Researcher: How does a small helical binder grip a surface where greasy side chains lie among charges and exposed loop backbone? The site belongs to an alphaproteobacterial transmembrane protein, possibly shown here as a single domain.

The target: MAAASSGQTTAQAVHAFWFEEATPEQWFVRDRAFDRAISERFGAAHQAACEARLDDWQATARGALALILLLDQFSRNIYRDDARAFAQDVLALEAAKQALARSFDQHRPDREKAFFYMPFMHSENLTVQEQSVALFKANQPASDNLRYAIEHHEIIAQFGRFPHRNQVLGRPSTPEEIAFLDAGGFNP

The starting 65-residue minibinder: GKSKEEIRAEMHKQLDADFQKYRREEAELVKKGKATKEGEDKLLKEYKERVRDVFKEYSEQMKKQ

A model of the two together, with the target as the first chain:
Amino acid sequence: MAAASSGQTTAQAVHAFWFEEATPEQWFVRDRAFDRAISERFGAAHQAACEARLDDWQATARGALALILLLDQFSRNIYRDDARAFAQDVLALEAAKQALARSFDQHRPDREKAFFYMPFMHSENLTVQEQSVALFKANQPASDNLRYAIEHHEIIAQFGRFPHRNQVLGRPSTPEEIAFLDAGGFNP
Amino acid sequence: GKSKEEIRAEMHKQLDADFQKYRREEAELVKKGKATKEGEDKLLKEYKERVRDVFKEYSEQMKKQ
Repeated sequence: MAAASSGQTTAQAVHAFWFEEATPEQWFVRDRAFDRAISERFGAAHQAACEARLDDWQATARGALALILLLDQFSRNIYRDDARAFAQDVLALEAAKQALARSFDQHRPDREKAFFYMPFMHSENLTVQEQSVALFKANQPASDNLRYAIEHHEIIAQFGRFPHRNQVLGRPSTPEEIAFLDAGGFNP
Repeated sequence: GKSKEEIRAEMHKQLDADFQKYRREEAELVKKGKATKEGEDKLLKEYKERVRDVFKEYSEQMKKQ
């Protein structure tokens, strides 16, 4: 048991894991031990988030961010090479929109701000991709995250979807998408 | 020609170089007092078009493999 107090995972525990225990290098690489730690420690909280049972976390900026992390980031760590990695993207985006409507991102450190915006960058909707670029340009113009947001935008502008998700989603790739993937085109 | 590994490495290197160029050009707009909405929008549009061109160029090289 590694819960912060009552044997129940808290928003604080999720936030501390991601921003204090994990390194930035671990956030964006495939790491089996890191993924296992997330699954073992936060699988129950992740399930609760997917079932909309953690809405009270949205009362604070840190809690809202922890909820977004569970839905957007931890889904991808828990479900490698699995369609379920993306199944909560709509809920993550909705949570991010609610947090931004309350300006919860505006007083957070830059590294935290990025994760309020990432659900927008993960959308296969071009209008949402435009919002992603606008958010990163306005709030983190010096960050490599702006580069990544623009690259995501251009993939959606070109294909209408992320080709790297096609195999796990059971979506046949077009010849142009195959060529793009083979050239190493944005493979998270 | 080039191996698949070389094509992948070259595309990622080109994407990074183009971003660094965009950052330098954006900083120059600010330095010269030309960071208007129109100036920033034009620069961003040019960078987006470059990213699209890079994706297309290296995808085409891969199709010839």

Modeller: It has to cover the nonpolar patches while giving nearby polar groups partners. Every structure and binding outcome here is a computer prediction, not a measurement.

Researcher: What is the impact of mutating the binder's tyrosine 22 to arginine and phenylalanine 55 to methionine?

Modeller: Predicted binding strength decreases sharply, and the binder has no reliable placement. Originally, Tyr22 hydrogen-bonds to target Lys137, and Phe55 rests against target Glu151, Ile155 and Phe180. Either loss could matter.

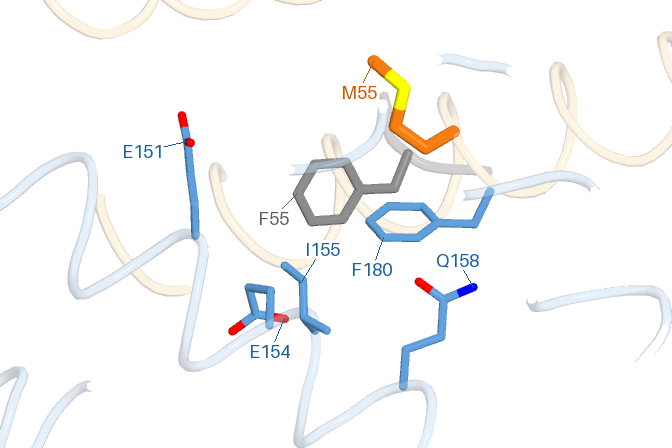
Phenylalanine 55 (gray) to methionine (orange), overlaid on the earlier pose, with target Glu151, Ile155 and Phe180 (blue). Throughout, dashed lines are the polar contacts of just the one model drawn; the discussion ignores those that don't recur across predictions.

Researcher: Better, worse or tie: arginine 8 to asparagine with glutamate 40 to glutamine?

Modeller: Far worse in the prediction, with the docking uncertain. Asparagine may be too short to replace Arg8's hydrogen bond to the target's Asp182 backbone, and neutral glutamine cannot keep Glu40's salt bridge to target Lys137.

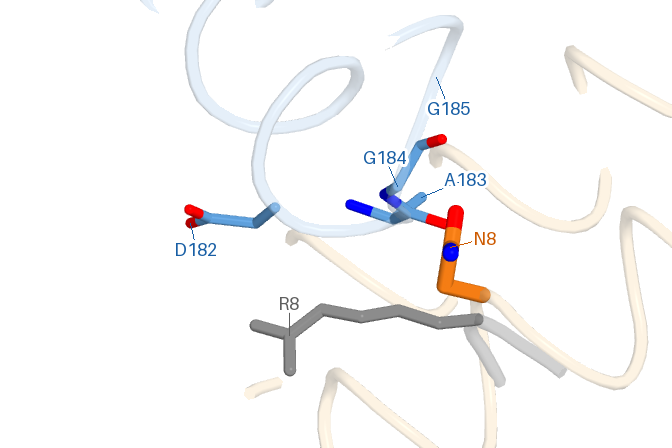
Arginine 8 to asparagine, overlaid on the earlier pose, near target Asp182 and Ala183.

Researcher: How is binding affected by leucine 15 to isoleucine with glutamate 40 to glycine?

Modeller: Negatively, as modelled. Ile15 meets target Glu151, which leucine only grazes, but target Lys137 loses its bonds to both Glu40 and Tyr22 of the binder. Glycine may also loosen the second helix.

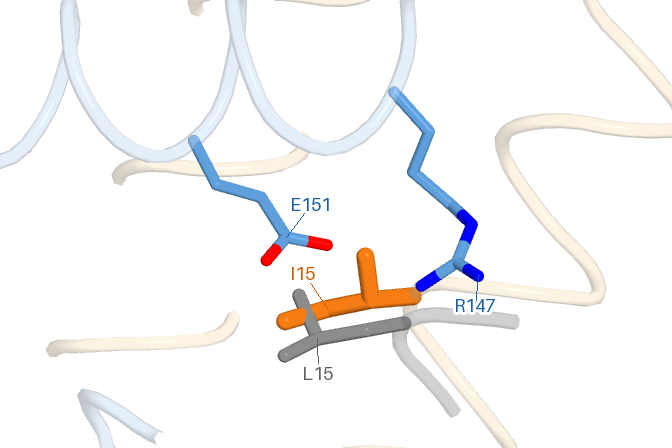
Leucine 15 to isoleucine, beside target Arg147 and Glu151.

Researcher: Up, down or flat after serine 59 to asparagine and methionine 62 to isoleucine?

Modeller: Predicted binding goes far down. Both positions keep their neighbours, while Asn59 adds target Phe180 and Ile62 adds target Ala179, so the contacts don't explain the drop.

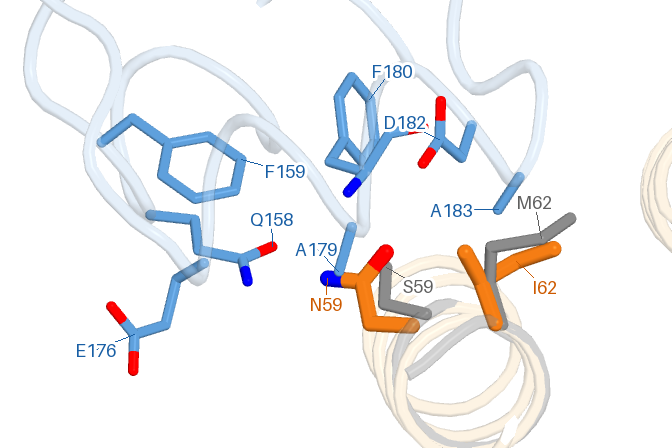
Serine 59 to asparagine and methionine 62 to isoleucine, near target Ala179, Phe180 and Ala183.

Researcher: Would phenylalanine 19 to tyrosine with serine 59 to leucine bind any differently?

Modeller: Yes, much more weakly, by prediction. Tyr19 gains a hydrogen bond to the target's Ser143 backbone, and Leu59 reaches target Phe180. But binder Met11 and His12 lose their hold around target Gly184, perhaps because added bulk shifts the binder.

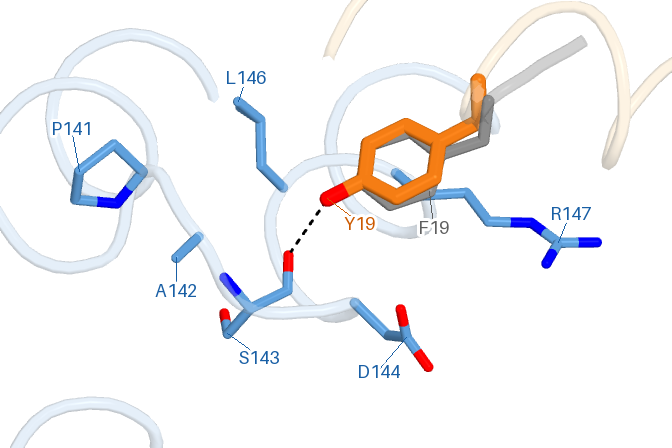
Phenylalanine 19 to tyrosine, beside target Ser143 and Arg147.

Researcher: What do lysine 48 to glutamate and phenylalanine 55 to methionine do?

Modeller: Computed binding strength decreases greatly, leaving no trustworthy arrangement. Lys48 lies against target His153 and Glu154, where glutamate could be repelled, and methionine lacks the broad ring that meets target Ile155 and Phe180.

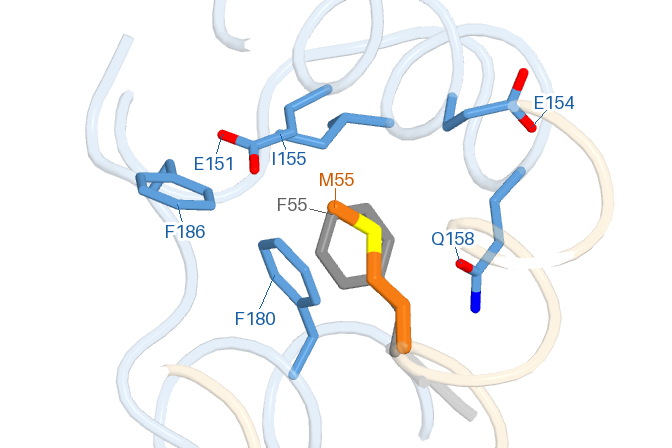
Phenylalanine 55 to methionine, with target Ile155, Phe180 and Phe186.

Researcher: How would you tag leucine 15 to lysine: better, worse or tie?

Modeller: Better for predicted binding, making this the best design so far. Leucine only brushes target Arg147 and Glu151, whereas lysine forms a salt bridge with Glu151 and hydrogen-bonds to the target's Gly185 backbone. That apparently outweighs the contacts other binder residues lose with target Gly184.

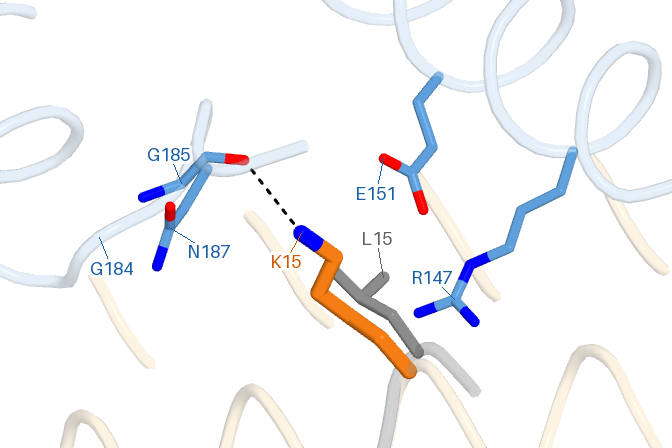
Leucine 15 to lysine, near target Glu151 and Gly185.

Researcher: From that design, how do lysine 15 to glutamine and glutamate 40 to tyrosine affect binding?

Modeller: Very negatively, the prediction says, and the complex is poorly defined. Together they remove the charges that pair with target Glu151 and Lys137, a plausible cause.

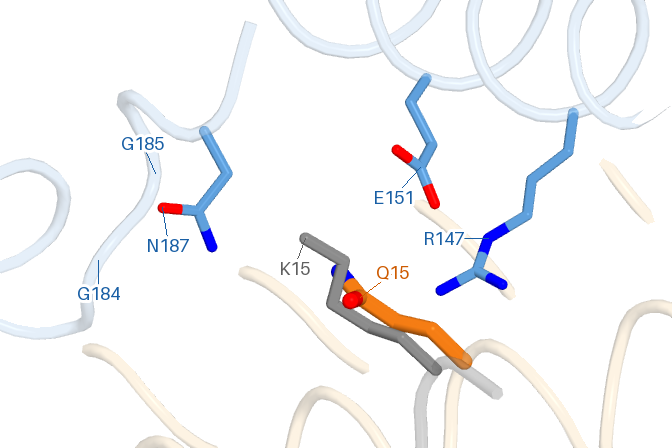
Lysine 15 to glutamine, near target Glu151 and Gly185.

Researcher: Methionine 11 to phenylalanine with serine 59 to threonine: up, down or flat?

Modeller: Modelled binding goes up, and both mutations carry forward. Phe11 adds target Gly184 to methionine's contacts with Ala183 and Gly185, while Thr59 extends from target Ala179 to Glu176 and Phe180. Either may improve the fit. Binder Lys15 gains a hydrogen bond to the Gly184 backbone and loses its salt bridge, so that bridge seems dispensable.

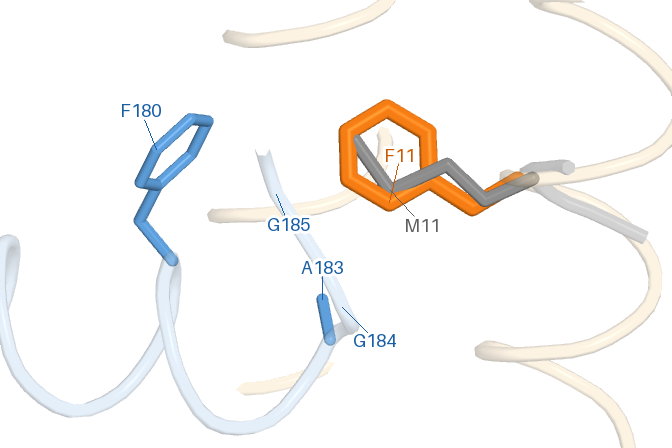
Methionine 11 to phenylalanine, beside target Ala183, Gly184 and Gly185.

Researcher: Would aspartate 16 to asparagine with tyrosine 47 to glutamine bind differently from the best design so far?

Modeller: Yes, it is expected to bind far more weakly, without a dependable pose. The mutations remove the charge paired with target Arg147 and the ring covering target Ile150. This trial cannot separate their effects.

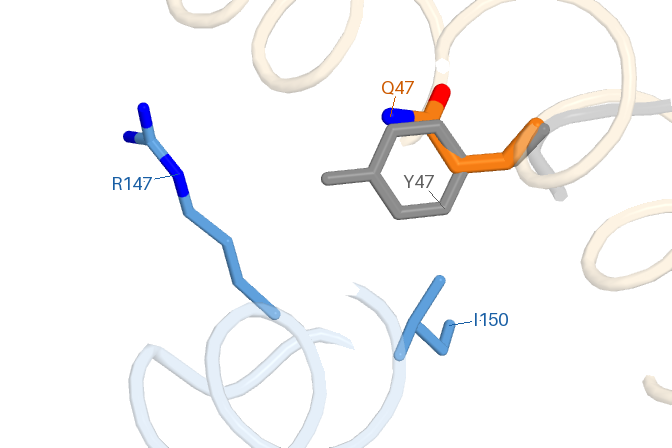
Tyrosine 47 to glutamine, overlaid on the earlier pose, with target Arg147 and Ile150.

Researcher: What is the impact of aspartate 16 to threonine and phenylalanine 55 to glutamine?

Modeller: Predicted binding strength decreases steeply, and the binder's position is unresolved. Threonine cannot supply the salt bridge to target Arg147, and polar glutamine is probably a poor substitute for a ring against target Ile155 and Phe180.

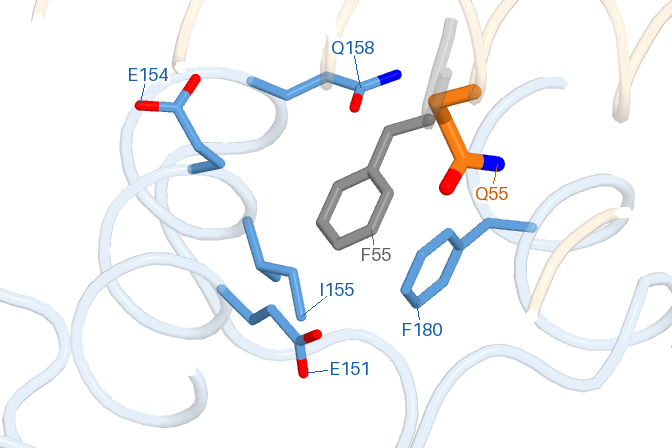
Phenylalanine 55 to glutamine, near target Ile155 and Phe180.

Researcher: Better, worse or tie for tyrosine 22 to phenylalanine with methionine 62 to arginine?

Modeller: Much worse, as computed. Position 22 keeps target Leu146 but leaves Ala142, and position 62 leaves target Ala179. Binder Lys15 and Phe19 also lose contacts with the target's loops, suggesting a wider disturbance.

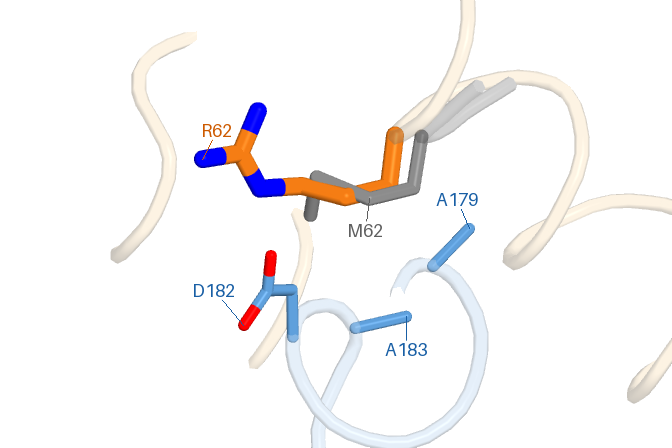
Methionine 62 to arginine, beside target Ala179, Asp182 and Ala183.

Researcher: How does binding respond to tyrosine 22 to glutamate with lysine 48 to arginine?

Modeller: Negatively, in the prediction. Position 48 trades contact with target Ile150 for a salt bridge to target Glu130, but Glu22 abandons target Ala142 and Leu146. Binder Lys15 and Phe19 again lose loop contacts, and the new bridge apparently cannot compensate.

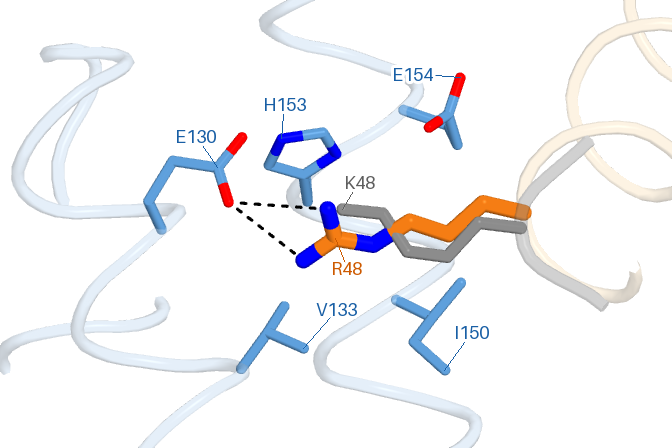
Lysine 48 to arginine, with target Glu130, Ile150 and Glu154.

Researcher: Is binding up, down or flat after lysine 63 to tyrosine?

Modeller: About flat, as modelled, so lysine stays. Tyrosine keeps target Ala179 and exchanges the salt bridge to target Glu176 for contact with Pro175, seemingly an even trade.

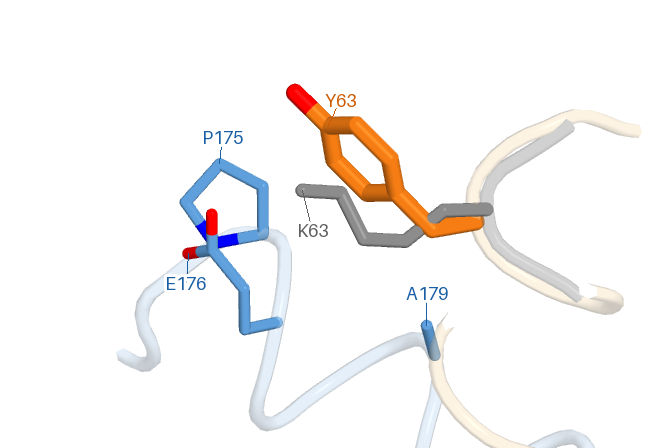
Lysine 63 to tyrosine, near target Pro175, Glu176 and Ala179.

Researcher: Would phenylalanine 19 to tryptophan with lysine 63 to methionine make a difference?

Modeller: Yes, predicted binding is stronger, and both are kept. Trp19 retains target Ser143 and Arg147, trades Ala142 for Leu146, and hydrogen-bonds to target Asp144, which phenylalanine's ring cannot do. Met63 stays against target Glu176 and Ala179 without the salt bridge. The indole is an attractive explanation, but neither mutation is tested alone.

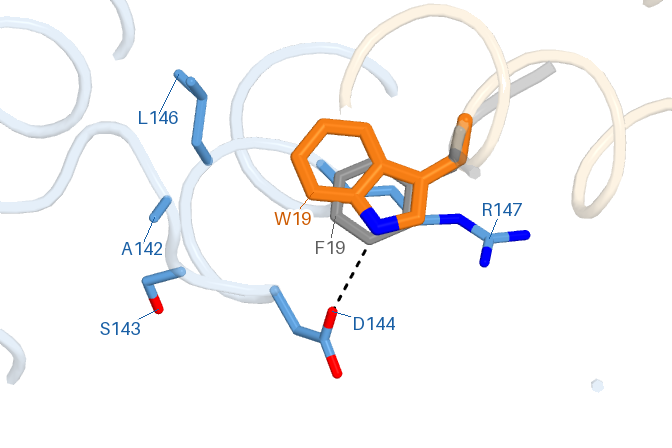
Phenylalanine 19 to tryptophan, among target Asp144, Leu146 and Arg147.

Researcher: What effect do serine 3 to threonine and methionine 62 to tryptophan have?

Modeller: Computed binding strength is essentially unaffected, and neither is adopted. Position 3 has no lasting contact either way, and Trp62 meets the same target residues as methionine: Ala179, Asp182 and Ala183.

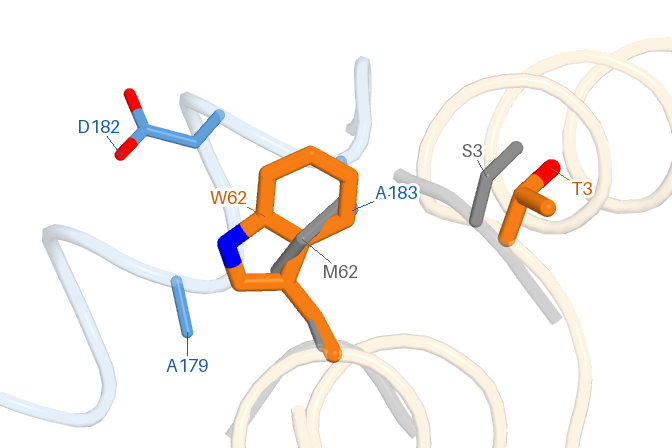
The variant with methionine 62 to tryptophan and serine 3 to threonine, showing target Ala179, Asp182 and Ala183.

Researcher: And methionine 62 to tryptophan alone: better, worse or tie?

Modeller: A predicted tie, so methionine remains. The larger ring finds no new partners, and an added hydrogen bond from binder Lys15 to the target's Gly185 backbone brings no evident benefit.

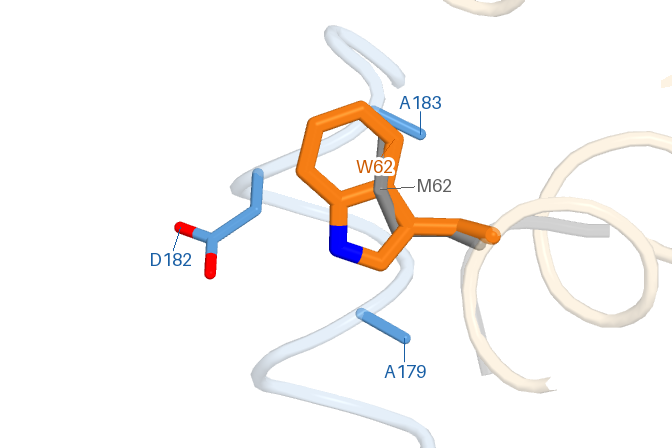
Methionine 62 to tryptophan, beside target Ala179, Asp182 and Ala183.

Researcher: How is binding affected by arginine 24 to alanine with methionine 62 to tryptophan?

Modeller: It isn't, really, according to the prediction, and neither is kept. Neither side chain at 24 steadily engages the target, and Trp62 again matches methionine's contacts.

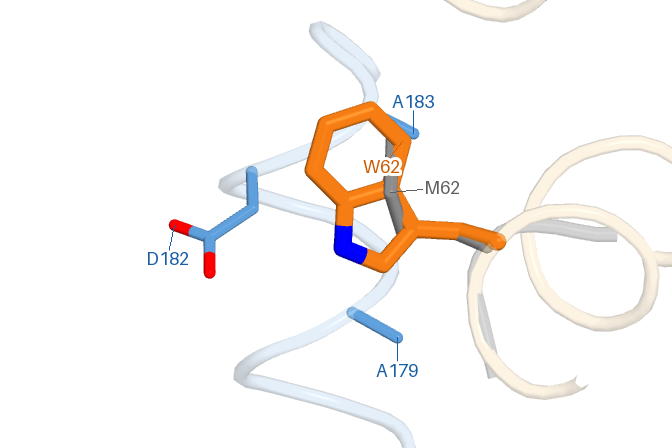
Methionine 62 to tryptophan in this variant, with target Ala179, Asp182 and Ala183.

Researcher: Which design is best overall?

Modeller: The one combining methionine 11 to phenylalanine, leucine 15 to lysine, phenylalanine 19 to tryptophan, serine 59 to threonine and lysine 63 to methionine. It is predicted to bind far better than the start, with a confidently modelled interface.

Its sequence: GKSKEEIRAEFHKQKDADWQKYRREEAELVKKGKATKEGEDKLLKEYKERVRDVFKEYTEQMMKQ

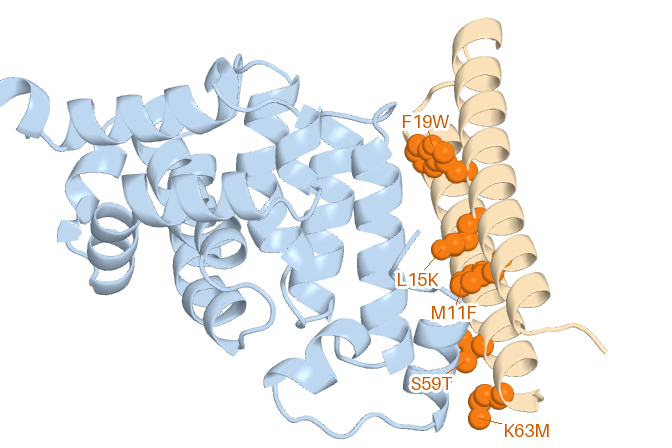
The final complex, with the target pale blue, the binder pale orange and side chains that differ from the start as orange spheres.

Researcher: What does this target want from a binder?

Modeller: The predictions favor nonpolar cover edged with well-placed polar partners. On the binder's first helix, that means aromatic Phe11 and the long hydrogen-bond donors Arg8 and Lys15 along target Asp182 to Gly185. It also means acidic Asp16 at target Arg147, and rings that can hydrogen-bond, Trp19 and Tyr22, at target Asp144 and Lys137.

On the second helix, they favor acidic Glu40 at target Lys137, hydrophobic Leu44 and Tyr47 over target Ile150, Phe55 against target Ile155 and Phe180, and compact Thr59 by target Ala179. Binder position 62 accepts methionine or tryptophan, and 63 needs no charge.

They disfavor neutralizing the binder's acids at 16 and 40, replacing its aromatics at 22, 47 and 55, putting asparagine or leucine at 59, or putting isoleucine or arginine at 62. Those warnings all come from paired mutations, so each position's share remains an inference.